Mutations in a minibinder against stage III sporulation protein AB

The target is stage III sporulation protein AB from Bacillota, or possibly one domain of it.

Target sequence: MGIVPKVDRQEARSTVLAELGAGLAVLAATWAGQTLAWALARRVRLLESLEHGLLLLEGEIGSGRTPLPEACRQVAALVGAPWDHFWLRVAQEVEPPACRPPDQAWRLGVEELGRRMGLTPEDRAALTRLGDRLGSWDGAEQARLLERTRHQLGVHRAKAQERWEREARLWRFAGFSAGALVVLILY

Starting 67-residue binder: SLKKEAARIAISIFQAMLEEAEEEQEELEDDEDDDDDDEDVEEYAFRLSESIPALRALISFLQSLLQ

The predicted pose of the binder on its target:
Amino acid sequence: MGIVPKVDRQEARSTVLAELGAGLAVLAATWAGQTLAWALARRVRLLESLEHGLLLLEGEIGSGRTPLPEACRQVAALVGAPWDHFWLRVAQEVEPPACRPPDQAWRLGVEELGRRMGLTPEDRAALTRLGDRLGSWDGAEQARLLERTRHQLGVHRAKAQERWEREARLWRFAGFSAGALVVLILY
Amino acid sequence: SLKKEAARIAISIFQAMLEEAEEEQEELEDDEDDDDDDEDVEEYAFRLSESIPALRALISFLQSLLQ
Repeated sequence: MGIVPKVDRQEARSTVLAELGAGLAVLAATWAGQTLAWALARRVRLLESLEHGLLLLEGEIGSGRTPLPEACRQVAALVGAPWDHFWLRVAQEVEPPACRPPDQAWRLGVEELGRRMGLTPEDRAALTRLGDRLGSWDGAEQARLLERTRHQLGVHRAKAQERWEREARLWRFAGFSAGALVVLILY
Repeated sequence: SLKKEAARIAISIFQAMLEEAEEEQEELEDDEDDDDDDEDVEEYAFRLSESIPALRALISFLQSLLQ
């Protein structure tokens, strides 16, 4: 015989559980909304840093006539996180013991880090096309290719910035508003 | 029925958020075992790993209220 004791704990538990659930729902929804808004800002920051690194590389190769691995290390030091690992990886793959051709070293860096940095397939294609021409005989051609790629990525960044300005607030409000709806449903 | 309409609206919002978060997570998955010192990538991966289950739980809860 299973007799369930009848105590008034159900009302107290029900009230505490509703308040905890409502609080957790608002927190979870707000956190998710903030995460999505942050993701939009992250893409803008990453593209800005990449553009800056390409500008620095252009200067080192064009007027400085710095060898590619040394130029990449200098760019890494000046730009810092998050792109420093990419620049150092390219330098490592060109230098002994790997001694890879510059186009292959560049491609490896793009493949390794492109997705983690939130690059779209279009971003990565632009970088890969640049890499196919690295190490050509003409330093002026290399500088022009770097400038062209930087402008292409600048268009991509402008679109990302426009999306961020338009959508980040919406994601934050969506999270908070949906959380508030859960609270209203519970009461 | 007012509560059911609110639940449908909240589910729609959470589903849109979940879809976006899952797309972002797929962009990161092919890098699961690298030793990465980049705090930005680690923080983003952490935020997504917390948000996705929370959104799924919220959707599931609200769907149960509609039945």

The site is largely helical. Target residues A25 to A39 and W171 to L186 form a mostly hydrophobic surface, adjoined by the basic R42, R45, R115 and R116. The binder covers it with two helices joined by an acidic loop. All structures and effects described here come from computational prediction, not measurement.

Mutant 1 combines A6->F, D34->L and S51->Y. Binder A6 rests on target I185, D34 has no stable partner, and S51 contacts target A32 and hydrogen-bonds to T35. Predicted affinity decreases sharply, and no reliable complex emerges. Aromatic rings may crowd the two small interface positions, although no mutation is tested separately.

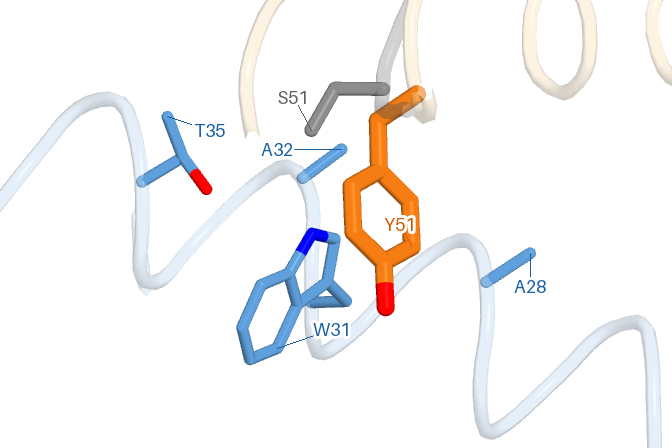
S51->Y overlaid on the earlier pose near target W31, A32 and T35, with the old side chain gray, the new one orange and target residues blue. Each close-up shows one of several predicted models, with close polar atoms joined by dashes; the text goes by what most predictions agree on, which may be fewer bonds.

Mutant 2, D40->L, replaces an aspartate that forms salt bridges with target R42 and R45. It is predicted to bind more weakly. Leucine only grazes R42 and P82, and binder S51 loses its hydrogen bond. The missing charge pairing is a likely cause.

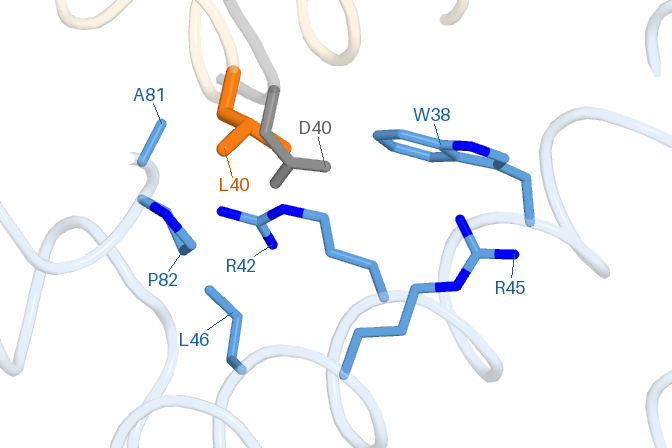
D40->L with target R42, R45 and P82.

Mutant 3 carries A7->Y, A21->Y and V41->W. The alanines lightly touch target I185 and L36, respectively, while V41 lies against R116. The combination is computed to be strongly unfavorable. Its placement is uncertain, perhaps because the added bulk prevents the helices from seating.

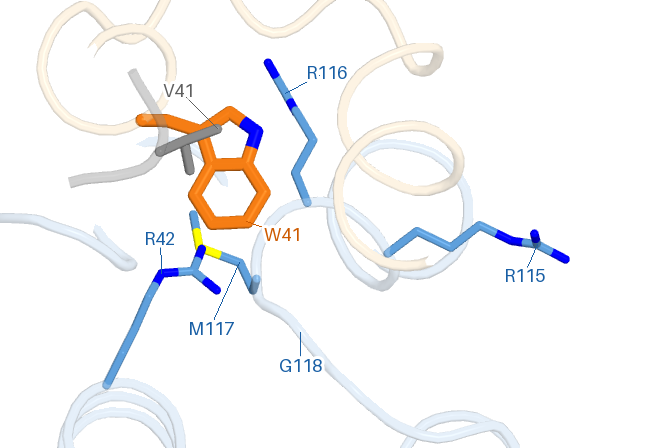
V41->W overlaid on the earlier pose near target R42, R116 and M117.

Mutant 4 alters three aspartates through D36->E, D38->F and D40->A. These originally meet target R116, P82 and the R42/R45 pair, respectively. Predicted affinity is essentially unchanged. E36 and F38 find no lasting partners, while the A40 backbone hydrogen-bonds to R116. New salt bridges from binder E29 to target R124 and binder E42 to target R116 may offset those lost.

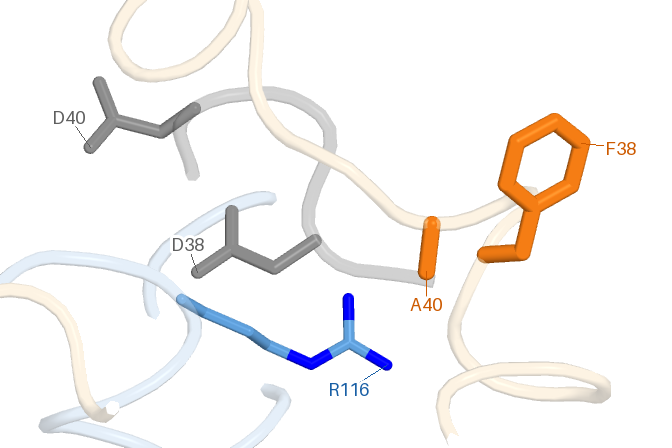
D40->A and D38->F near target R116, with the old binder overlaid on the new pose.

Mutant 5, F61->K, changes a ring that sits on target L186. Predicted affinity decreases. Lysine still reaches L186, but a flexible, charged side chain probably complements leucine less well. Farther away, binder D40 loses packing against R42 and S51 loses its hydrogen bond.

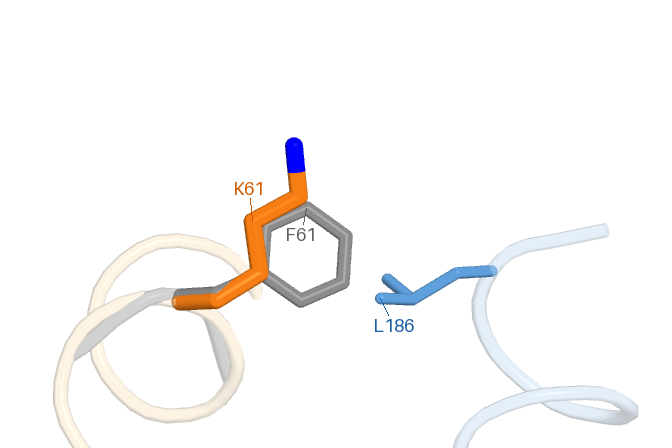
F61->K with target L186.

Mutant 6, D38->S, concerns a loop residue resting on target P82. It is predicted to bind more tightly and becomes the best design so far, so later mutants inherit S38. Serine makes no persistent target contact, leaving the gain unexplained by contacts. Reduced repulsion within the acidic loop is one possibility.

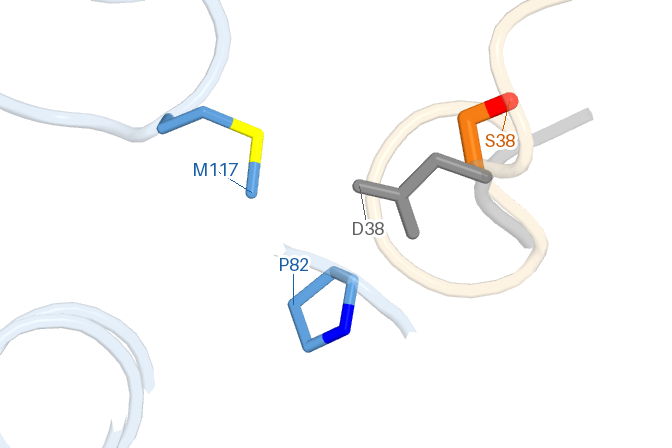
D38->S with target P82 and M117.

Mutant 7 introduces A16->F, D37->G and L62->K. Binder A16 grazes target W171, D37 brushes P82, D84 and H85, and L62 lies on V182. A large decrease in affinity is predicted, with no dependable binding mode. Placing a charge against V182 could contribute, as could the added ring or a looser loop.

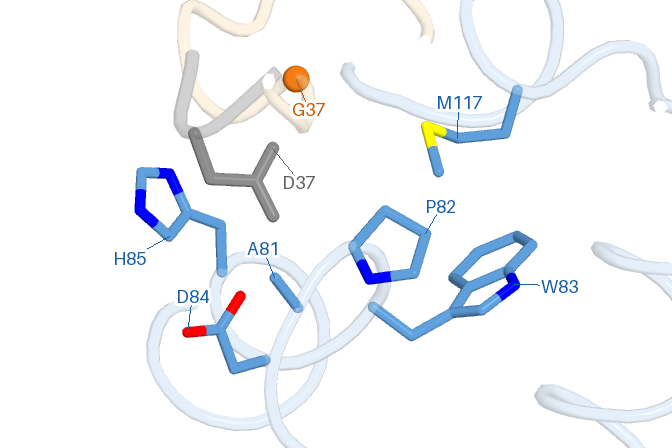
D37->G overlaid on the earlier pose near target P82, D84 and H85.

Mutant 8, D40->S, returns to the aspartate paired with target R42 and R45. It is predicted to bind far more weakly than the best design so far. Serine merely skims W38 and P82. As with leucine, the loss suggests that the charge matters unless other contacts compensate, as they may in mutant 4.

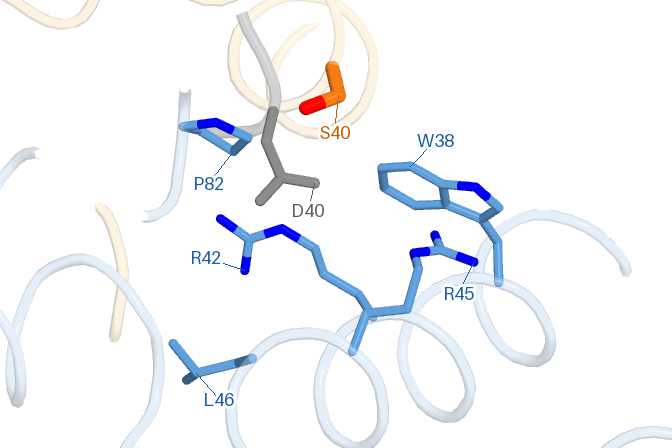
D40->S with target W38, R42, R45 and P82.

Mutant 9 comprises A16->W, M17->I and E20->K. Binder A16 is at the edge of target W171, M17 nestles among A32, L36, W171 and G175, and E20 contacts L36 and W171. Together they are computed to be highly unfavorable, and the complex is poorly defined. Branched isoleucine may fit badly where methionine can bend, but added bulk and charge reversal are also candidates.

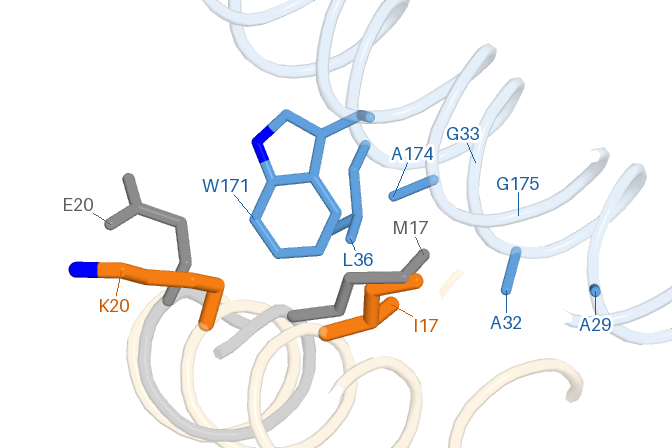
M17->I and E20->K with target A32, L36, W171 and G175.

Mutant 10 contains E27->R, Y44->R and A54->V. Binder E27 lightly contacts target R115 and R116, Y44 lies across W38, A39 and R42, and A54 just reaches A28. Predicted affinity drops steeply, and the binder has no well-defined position. Both new arginines would approach target arginines, making repulsion plausible.

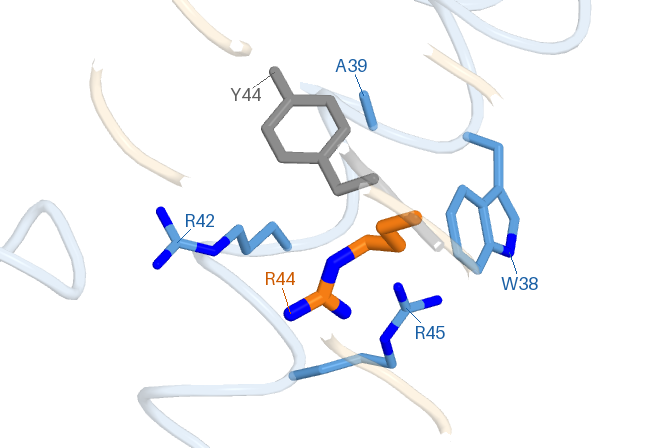
Y44->R with target W38, A39, R42 and R45.

Mutant 11 joins D30->S, D36->E and Y44->F. In the best design so far, D30 has a backbone hydrogen bond with target R116, D36 grazes H85, and Y44 covers W38, A39 and R42. Predicted affinity increases greatly, and all three mutations are carried forward. S30 leans on R116, E36 remains peripheral, and F44 keeps the tyrosine's partners. Binder E26 and E27 gain backbone hydrogen bonds with R115, against which E27 also packs. A better-seated loop or a more hydrophobic ring could be responsible, but their contributions cannot be separated.

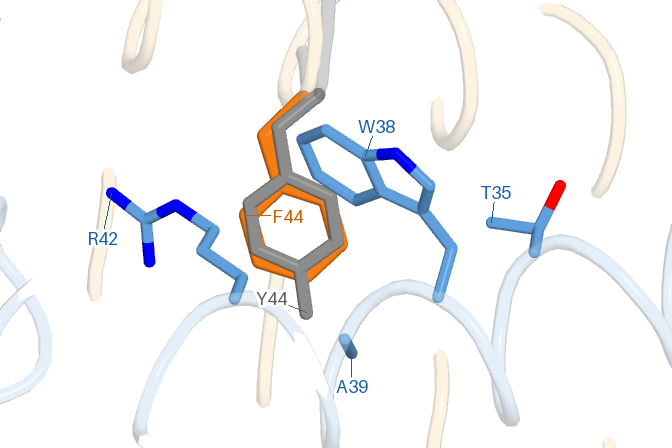
Y44->F with target T35, W38, A39 and R42.

Mutant 12 makes the changes D40->E, R47->K and L62->A. Binder D40 pairs with target R42 and R45, R47 spans W31, T35 and W38, and L62 contacts V182. The computed effect is about neutral, and the mutations are not retained. E40 preserves both salt bridges, K47 keeps only W38, and A62 loses contact. Binder F61 now reaches V182 and L65 reaches I185, possibly compensating.

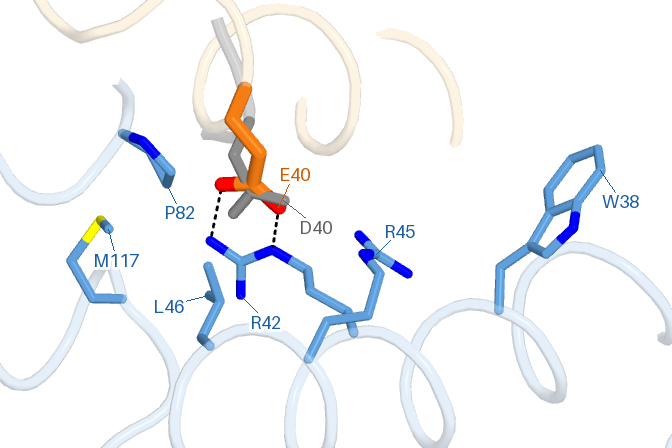
D40->E with target R42, R45, L46 and P82.

Mutant 13 combines A21->V, E27->N and R47->K. Binder A21 skims target L36, E27 has a salt bridge and backbone hydrogen bond with R115, and R47 rests on W31, T35 and W38. This set is computed to be unfavorable. V21 gains packing on L36 and K47 retains both tryptophans, but N27 scarcely reaches R115, and binder E26 loses its hydrogen bond there. Loosening around R115 may explain the decline.

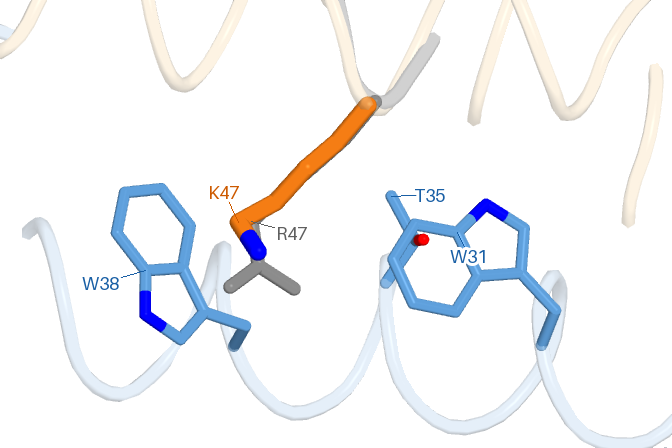
R47->K with target W31, T35 and W38.

Mutant 14 is R47->K alone, replacing the arginine that lies along target W31, T35 and W38. Predicted affinity stays about level, and arginine is kept. Lysine contacts only W38, so the broader packing appears dispensable. This points to A21->V or E27->N as the source of the loss in mutant 13.

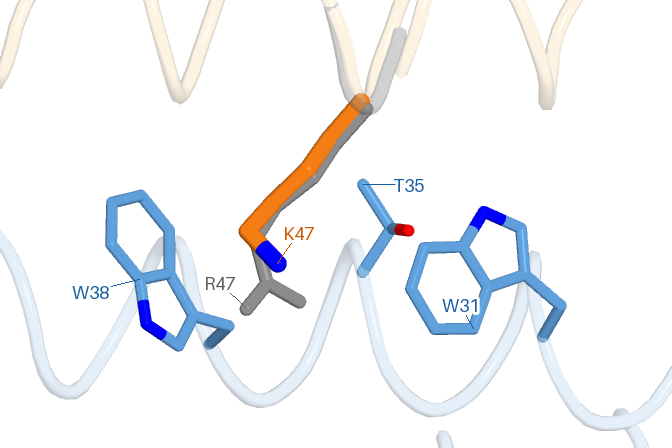
R47->K beside target W31, T35 and W38.

Mutant 15 carries I9->W, I13->L and M17->L. Binder I9 contacts target L181, I13 covers A174 and A178, and M17 sits among A32, L36, W171 and G175. Much weaker binding is predicted, without a trustworthy complex. All three replacements are hydrophobic, which suggests that shape matters somewhere along this stretch.

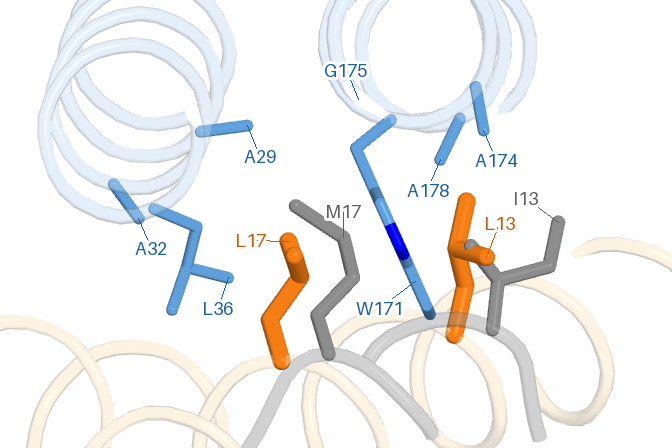
M17->L and I13->L with target A32, L36, W171, A174 and A178.

The best design overall is mutant 11, which differs from the start by D30->S, D36->E, D38->S and Y44->F. It has a confidently modelled interface and is predicted to bind much more tightly than the starting binder.

Final sequence: SLKKEAARIAISIFQAMLEEAEEEQEELESDEDDDEDSEDVEEFAFRLSESIPALRALISFLQSLLQ

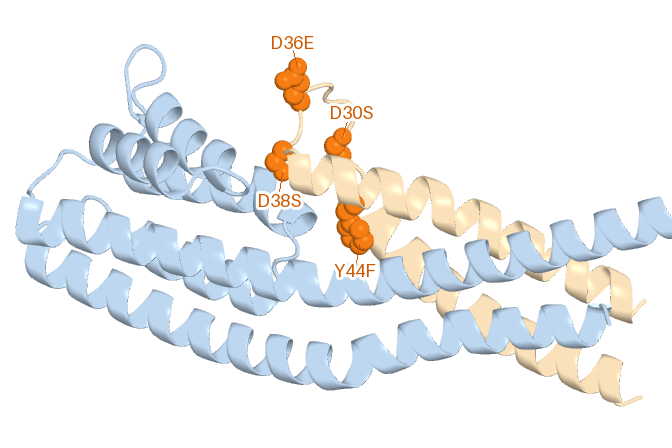
The final complex, with the target pale blue, the binder pale orange and changed side chains as orange spheres.

For this target, the predictions favor a closely fitted hydrophobic face. Binder A6, I9, A10, I13, F14 and M17 cover the target's C-terminal helix, while F44 meets target W38 and F61 meets L186. The basic patches favor acidic partners: aspartate or glutamate at binder position 40 for R42 and R45, and probably glutamate at 27 for R115. Serine is preferred to aspartate at loop position 38, and position 47 accepts arginine or lysine.

The predictions disfavor removing the charge at 40 without compensation and placing lysine at 61. More tentatively, because the evidence comes from combined mutations, they argue against large rings at small interface positions, reshaping the residues around M17, and adding positive charge beside the target's arginines.